# A nanobody against a Lachnospiraceae phage tail protein

The surface this nanobody covers is made of two short helical stretches and the loops beside them. The target, a phage tail protein from Lachnospiraceae (possibly a single domain of it), presents a patch of methionine, leucine and aromatic side chains here, interspersed with small polar and acidic residues.

Target sequence: MAKVYKTKSGDTWDIVAKEVYGDELYTSFLMGNNQKYLDYFIFPEGLLLEIQDKPDNDDDFLPDWRR

Starting nanobody (VHH, 123 residues): QVQLQESGGGLVQAGGSLRLSCAASGQTSGLIIMGWFRQAPGKEREFVALILMREGSTYYADSVQGRFTISRDNAETTVYLQMNSLKPEDTAVYYCAALVRDLRDRDRYSEYWGQGTQVTVSS

The two are predicted to dock like this:
């Protein structure tokens, strides 16, 4: 079940990925699920980011050449 | 402290191509994201493309998807924007931007911008 993260002023994509997934490696996963906000590098207060459950070796997450 | 130097802008006919470059210099070990934005006269600045410097993942605005390609050099300090099938509505000043993590004594992030390079697409 997806949940929502409300940004704080000064958040960045990698700060949020570390906060919600525990690892900055998920930065691209977070960005891919929230592409309407890609015009921000440093977030203002109050944006609502969708937090999808992180994949556990999900094949749909793998690069095309590995499918 | 990071400096961004854009190049490659100019005048081109519709249907033509241009390649923009943005070279980052200074304390570039903290580069997280680089990207391109553009602003036409009387309009708000809009997102064009970005690339995550560590992973290489790329993202594009809908208006340029399929026509523009962002890439980076092997040193991961220069990014390129290949603009193909240019249209008059692509006319704007194109700005390079970077998100950089400050590595001095704390985890601070700064946003840096280049001076902009003019792209003009004539019909």
């Amino acid at each position: 079940m997806a949940k929502v993260y409300k940004t704080k002023s000064g958040d960045t994509w990698d700060i949020v990925a570390k906060e919600v997934y525990g690892d900055e490696l998920y930065t691209s996963f977070l960005m891919g699920n929230n592409q309407k906000y890609l015009d921000y590098f440093i977030f203002p207060e109050g944006l609502l980011l969708e937090i999808q459950d992180k994949p556990d070796n999900d094949d749909d997450f793998l690069p095309d050449w590995r499918r | 402290q990071v400096q961004l130097q854009e190049s490659g802008g100019g005048l081109v006919q519709a249907g033509g191509s241009l390649r923009l470059s943005c070279a980052a210099s200074g304390q570039t070990s903290g580069l997280i994201i680089m990207g391109w934005f553009r602003q036409a006269p009387g309009k708000e600045r809009e997102f064009v493309a970005l690339i995550l410097m560590r992973e290489g993942s790329t993202y594009y605005a809908d208006s340029v998807q399929g026509r523009f390609t962002i890439s980076r050099d092997n040193a991961e300090t220069t990014v390129y924007l290949q603009m193909n099938s240019l249209k008059p509505e692509d006319t704007a000043v194109y700005y390079c931007a970077a998100l950089v993590r400050d590595l001095r004594d704390r985890d601070r992030y700064s946003e840096y911008w280049g001076q902009g390079t003019q792209v003009t697409v004539s019909s």

Numbering runs sequentially along each chain and does not follow an antibody scheme. All structures and effects described here come from computation, and none has been measured in an experiment.

In the starting model, the binder's CDR2 lies over the target helix carrying T27, S28, M31 and G32, and reaches the loop residues Q35 and L38. The binder's framework residues F37 and F47 meet the target loop spanning L38, D39 and F41. Target F41 is also contacted by I33 from CDR1 and by A97, L99 and E111 from CDR3. Farther along CDR3, Y109 rests against target T12, D14 and I15, hydrogen bonding to D14, while R101 forms a salt bridge with target E24.

Each step makes a mutation in the current lead, meaning the best design so far, and is judged against that lead.

## CDR1 and CDR2 around the target's M31

Step 1 makes I33D in CDR1, and predicted affinity decreases sharply. The isoleucine lies against target W13, M31 and F41, a largely nonpolar group of side chains. With aspartate, the model cannot place the binder reliably, so there are no new contacts to interpret. A likely cause is that a carboxylate must give up water to enter such a site, and these neighbours offer little in return.

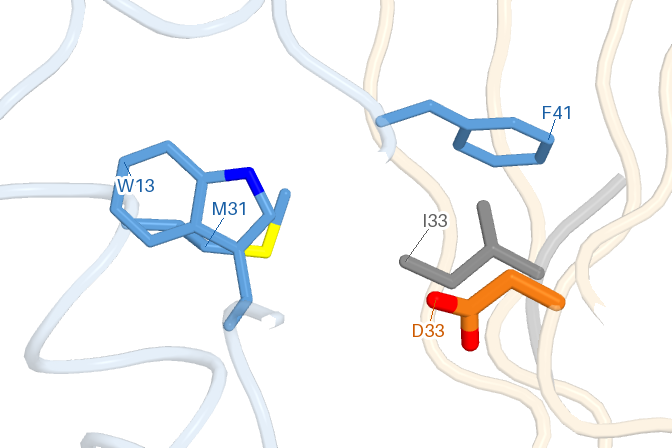
Binder mutation I33D beside target W13, M31 and F41, with the old side chain in gray, the new one in orange and target residues in blue. These views use one predicted model apiece and draw its polar contacts as dashes; the description keeps to bonds found in a majority of the models.

Step 2, L50F in CDR2, is expected to hurt badly. L50 fits against target M31 and L38, whereas the phenylalanine variant yields no trustworthy binding arrangement. Both side chains are hydrophobic, which points to size or shape as the problem. A rigid, flat ring may be unable to occupy the space that suits a branched leucine.

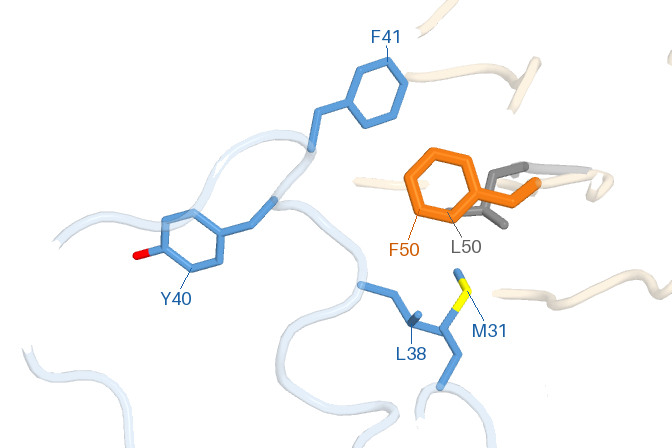
L50F in the binder, shown with target M31, L38, Y40 and F41.

In step 3, Y59F removes a hydroxyl from CDR2, and the modelled interface improves. The tyrosine hydrogen bonds to the backbone of target S28 and lies across M31, G32, Q35 and L38. Phenylalanine gives up the hydrogen bond and the Q35 contact, but keeps M31, G32 and L38 and now packs against S28.

The ring therefore seems to matter more than the hydroxyl. A hydrogen bond at an interface replaces bonds to water, so its net value can be small, and a ring freed from that constraint may settle more comfortably on the helix. Y59F joins the lead.

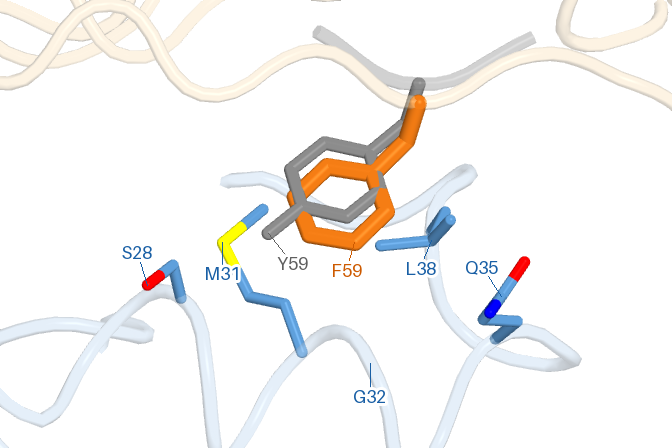
Y59F in the binder, with target S28, M31, G32, Q35 and L38.

Step 4 tries L52V in CDR2, and predicted affinity is essentially unchanged. In the current lead, L52 touches target T27, S28 and M31, and the shorter valine reaches only M31. Elsewhere, binder L50 loses its contact with M31, while I32 gains one with target D14 and I33 gains contacts with W13 and M31. These gains and losses may roughly cancel. The lead retains leucine.

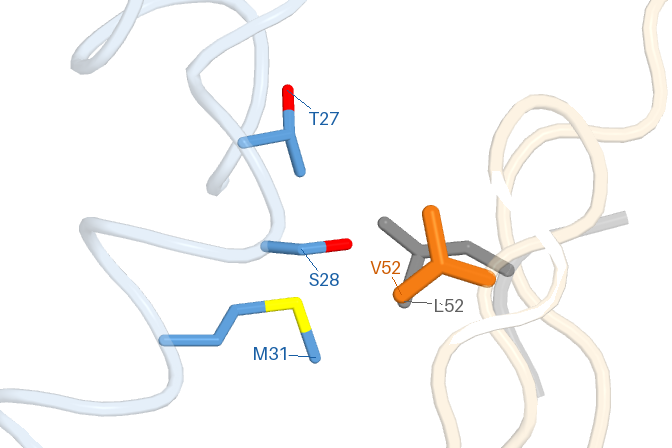
L52V in the binder, next to target T27, S28 and M31.

With E55D in step 5, also in CDR2, predicted affinity increases. The glutamate only grazes target L25 and S28. Aspartate, shorter by a methylene, forms a hydrogen bond to S28, and the neighbouring binder residue R54 comes to rest against target E24.

The charge is the same, so the benefit probably comes from geometry: the shorter side chain puts its carboxylate where the serine can use it and has less flexibility to lose on binding. The lead now carries Y59F/E55D.

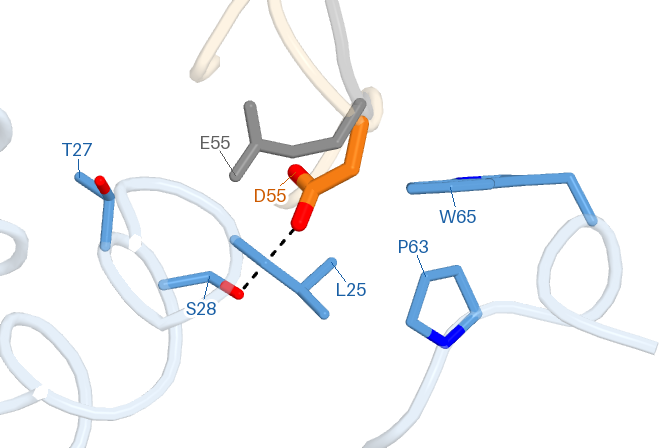
E55D in the binder, drawn with target L25, T27, S28, P63 and W65.

## CDR1 beside the target's W13 and D14

Step 6 introduces I33K, and the modelled interface deteriorates severely. In the current lead, I33 packs only against target F41. Lysine touches W13, M31 and F41 and forms a salt bridge with D14. Binder R101 also gains a salt bridge with target E24, and E111 a contact with I42. At the same time, binder L50 loses target L38, L99 loses T12, and Y109 loses its hydrogen bond to D14.

New salt bridges are evidently no guarantee of a better prediction. The lysine may compete with Y109 for D14 and bring a charge into a site that favors a nonpolar group. Together with I33D, this suggests that position 33 accommodates neither sign of charge.

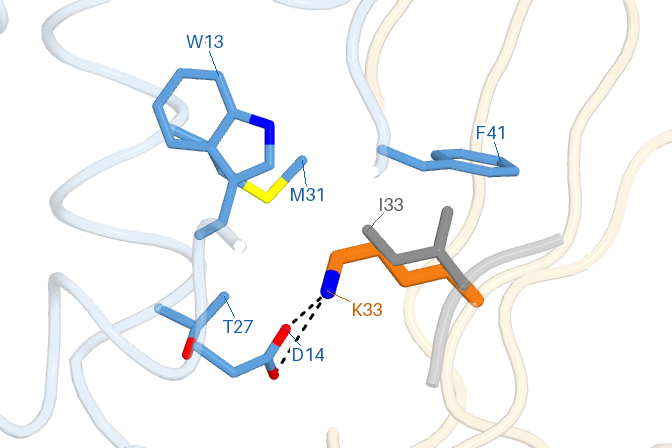
I33K in the binder, among target W13, D14, T27, M31 and F41.

Step 7 makes I32L, which is expected to hurt. Both isoleucine and leucine make only marginal contact with target D14, so the contacts do not explain the loss. Isoleucine branches at the beta carbon and leucine one carbon farther out, a difference that could affect how CDR1 holds its shape. The lead keeps I32.

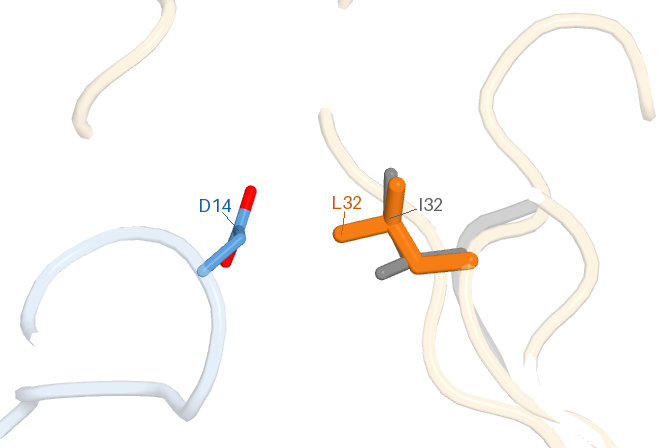
I32L in the binder, near target D14.

## CDR2 and CDR3 across the helices and adjoining loops

For F59D in step 8, predicted affinity falls steeply. The phenylalanine covers target S28, M31, G32 and L38, and the aspartate variant gives no dependable model of the complex. Glycine has no side chain, so G32 leaves an open stretch of helix on which a ring can lie. Tyrosine and phenylalanine can both cover that surface, whereas a small charged group presumably cannot.

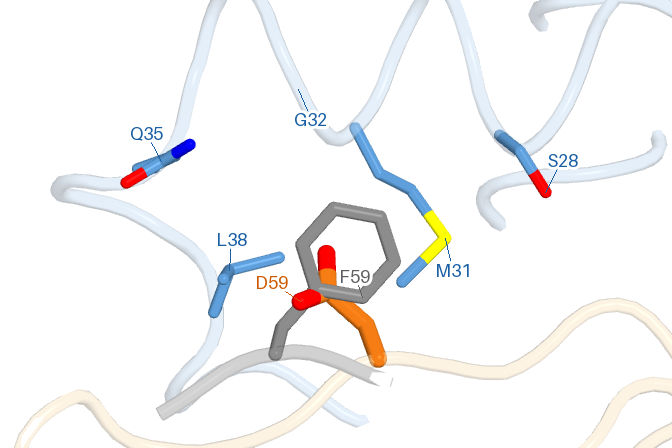
F59D in the binder, facing target S28, M31, G32, Q35 and L38.

Step 9, L99N in CDR3, makes the modelled interface deteriorate markedly. Leucine spans target T12, F41 and I42, linking the start of a helix with the loop that carries F41. Asparagine keeps only the F41 contact. Binder L50 also trades its contact with target M31 for one with F41, and I33 gains M31.

Asparagine branches much as leucine does, but ends in a polar amide. It is probably a poor substitute against these mostly nonpolar neighbours, and the changes elsewhere do not compensate.

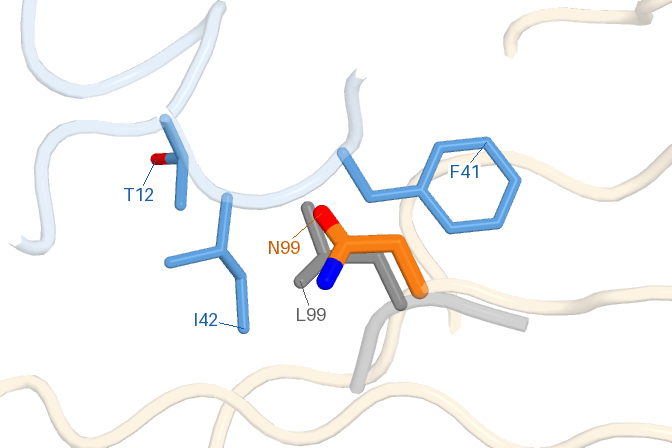
L99N in the binder, with target T12, F41 and I42.

In step 10, D55I is expected to hurt greatly. The hydrogen bond from binder D55 to target S28 disappears, and isoleucine merely brushes L25. Binder R54 loses its contact with target E24, although I33 gains one with M31. This position seems to reward a well-placed polar group, and a hydrophobic side chain finds little to pack against.

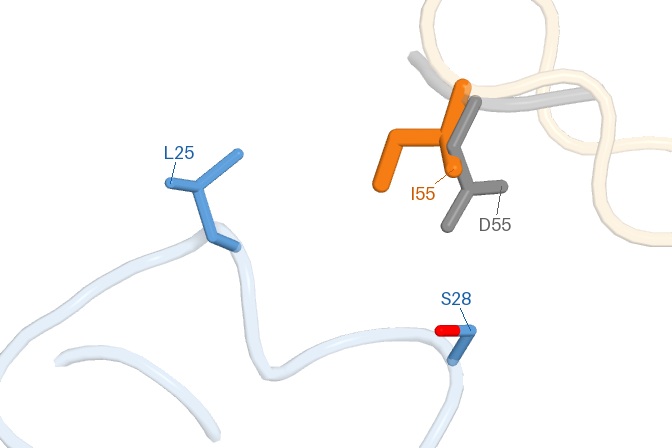
D55I in the binder, beside target L25 and S28.

Step 11 makes E111Q in CDR3, and predicted affinity increases. Glutamate and glutamine both lie against target F41, so the contacts alone do not account for the gain. The mutation preserves size while removing a negative charge. A neutral amide may be cheaper to shield from water next to an aromatic ring, and may avoid repulsion from a target that is acidic overall. The current lead becomes Y59F/E55D/E111Q.

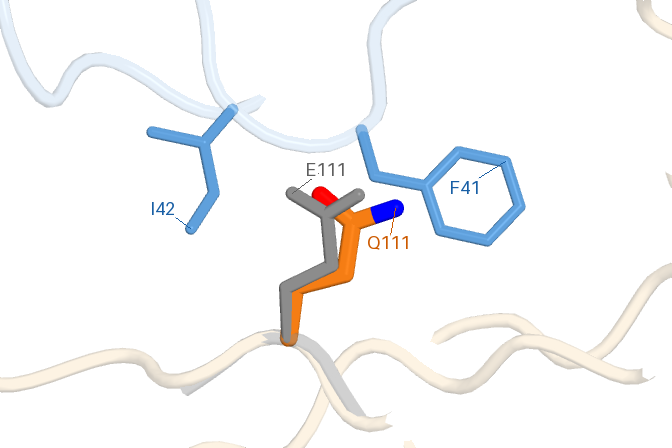
E111Q in the binder, next to target F41 and I42.

With L99M in step 12, the modelled interface deteriorates sharply. Methionine touches the same target residues as leucine, namely T12, F41 and I42, so the cause is not visible in the contacts. Its unbranched, flexible chain may fill the space less snugly or cost more to immobilize. Read alongside L99N, the result suggests that this site needs leucine's shape as well as its nonpolar character.

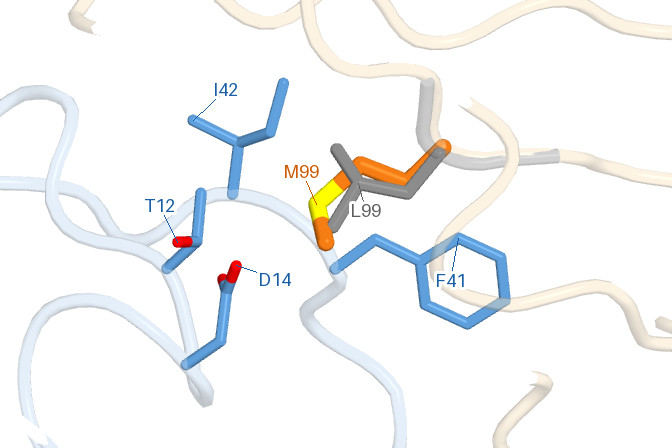
L99M in the binder, shown with target T12, D14, F41 and I42.

Step 13 applies D55I to the lead that now contains Q111, and predicted affinity decreases by a wide margin. As in step 10, isoleucine makes only glancing contact with target L25, the hydrogen bond to S28 is gone, and binder R54 no longer rests on target E24. Seeing the same losses in both backgrounds supports the idea that D55 helps secure this part of CDR2.

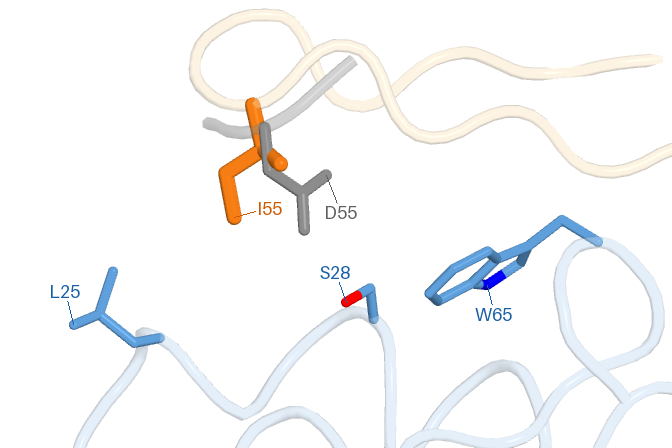
D55I in the Q111-containing binder, with target L25, S28 and W65.

## Binder side chains near the target's D14, F41 and S28

Step 14 tries I32V in CDR1, and the modelled interface holds steady. Valine, like isoleucine, scarcely reaches target D14. It shares isoleucine's beta branching, which the leucine of step 7 lacks. That pattern fits a role in shaping the loop, though it does not prove one. I32 stays in the lead.

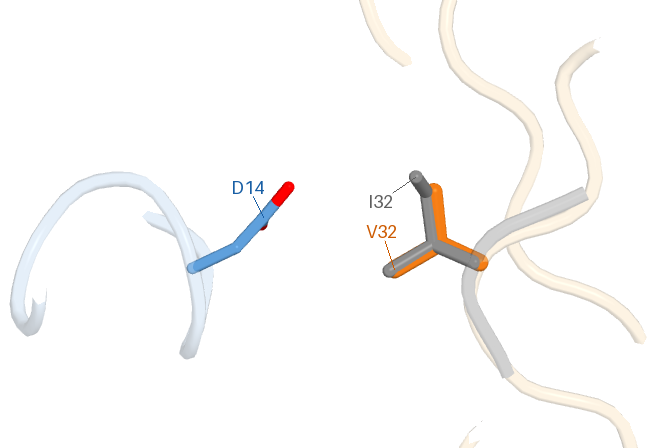
I32V in the binder, near target D14.

Step 15, A97I in CDR3, is expected to hurt substantially. Alanine and isoleucine both contact target F41, but with isoleucine present, binder Q111 loses its own contact with that ring. The alanine methyl group may already fill the available room, so that extra bulk disturbs how the surrounding side chains enclose F41.

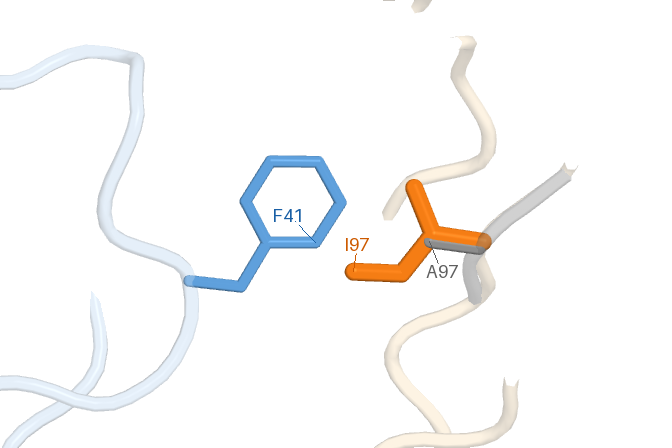
A97I in the binder, against target F41.

In step 16, S57T in CDR2 leaves predicted affinity about where it was. Serine only skims target S28, while threonine, with its extra methyl group, packs against it. Binder F59 loses its S28 contact in the same model, so one contact appears simply to replace another. The mutation is not carried forward.

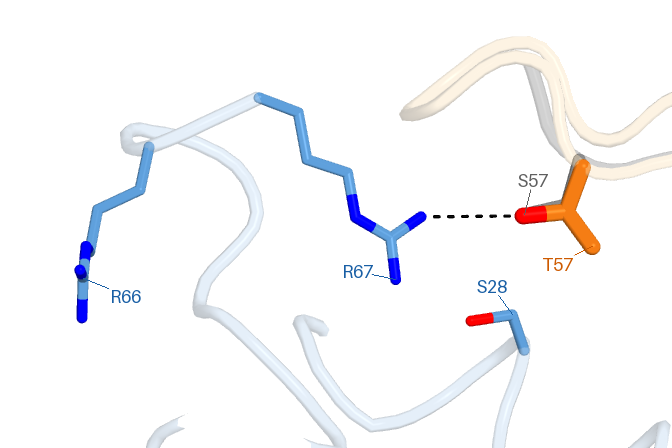
S57T in the binder, drawn with target S28, R66 and R67.

Step 17 makes L99D, and predicted affinity drops steeply. Leucine bridges target T12, F41 and I42, but with aspartate no credible placement of the binder emerges. A carboxylate would replace nonpolar packing with a charge close to the target's own D14. That is a plausible penalty, and it agrees with the preference for leucine over asparagine and methionine.

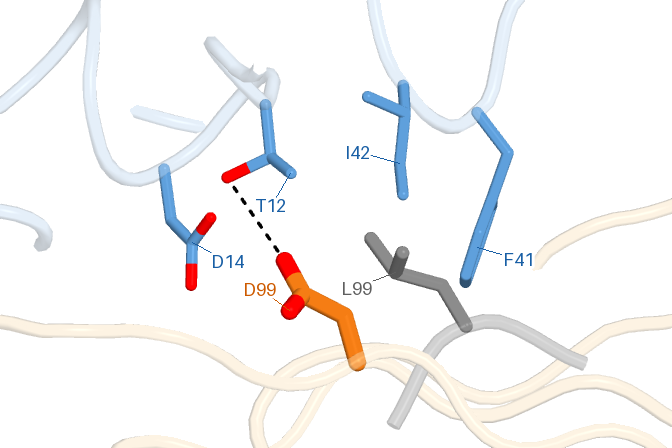
L99D in the binder, with target T12, D14, F41 and I42.

## The assembled interface

The best design overall is Y59F/E55D/E111Q. Its predicted affinity is far higher than that of the starting nanobody, and its interface is modelled with confidence. Each of the three mutations is conservative, and each improves the prediction when introduced singly into the lead of its step.

Final sequence: QVQLQESGGGLVQAGGSLRLSCAASGQTSGLIIMGWFRQAPGKEREFVALILMRDGSTFYADSVQGRFTISRDNAETTVYLQMNSLKPEDTAVYYCAALVRDLRDRDRYSQYWGQGTQVTVSS

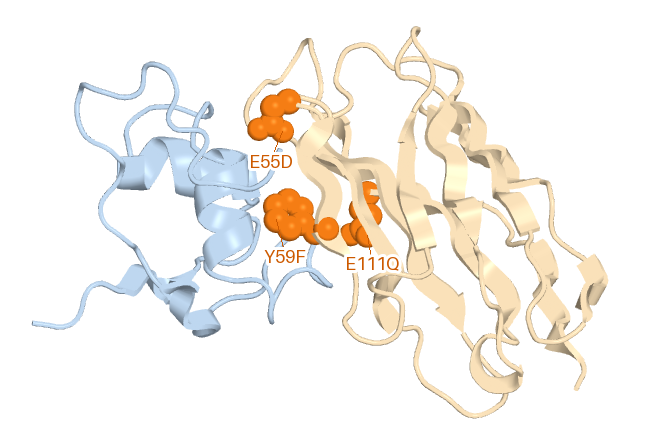
The whole final complex, with the target in pale blue, the binder in pale orange and the side chains changed by Y59F/E55D/E111Q as orange spheres.

## What this target wants from a binder

The predictions favor close, mostly nonpolar packing around two target features, F41 and the M31/L38 patch. Around F41, they favor a hydrophobic isoleucine at binder position 33, a small alanine at 97, leucine specifically at 99, and neutral glutamine over glutamate at 111. Over M31 and L38, they favor leucine at 50 and an aromatic ring at 59, with phenylalanine ahead of tyrosine. Position 52 tolerates leucine or valine.

Polar interactions are favored where their geometry fits, as with the short aspartate at binder position 55 that hydrogen bonds to target S28. Binder F37 and F47 along the target's L38 to F41 loop, and Y109 at target D14, also contribute contacts throughout the start and final models, but no step tests them directly. At the margins, isoleucine or valine suits binder position 32, and serine or threonine suits 57.

The predictions argue against either charge at binder position 33, aspartate at 59, polar residues or methionine at 99, added bulk at 50 or 97, leucine at 32, and isoleucine at 55. On this surface, they favor small adjustments of length and polarity that preserve the existing fit.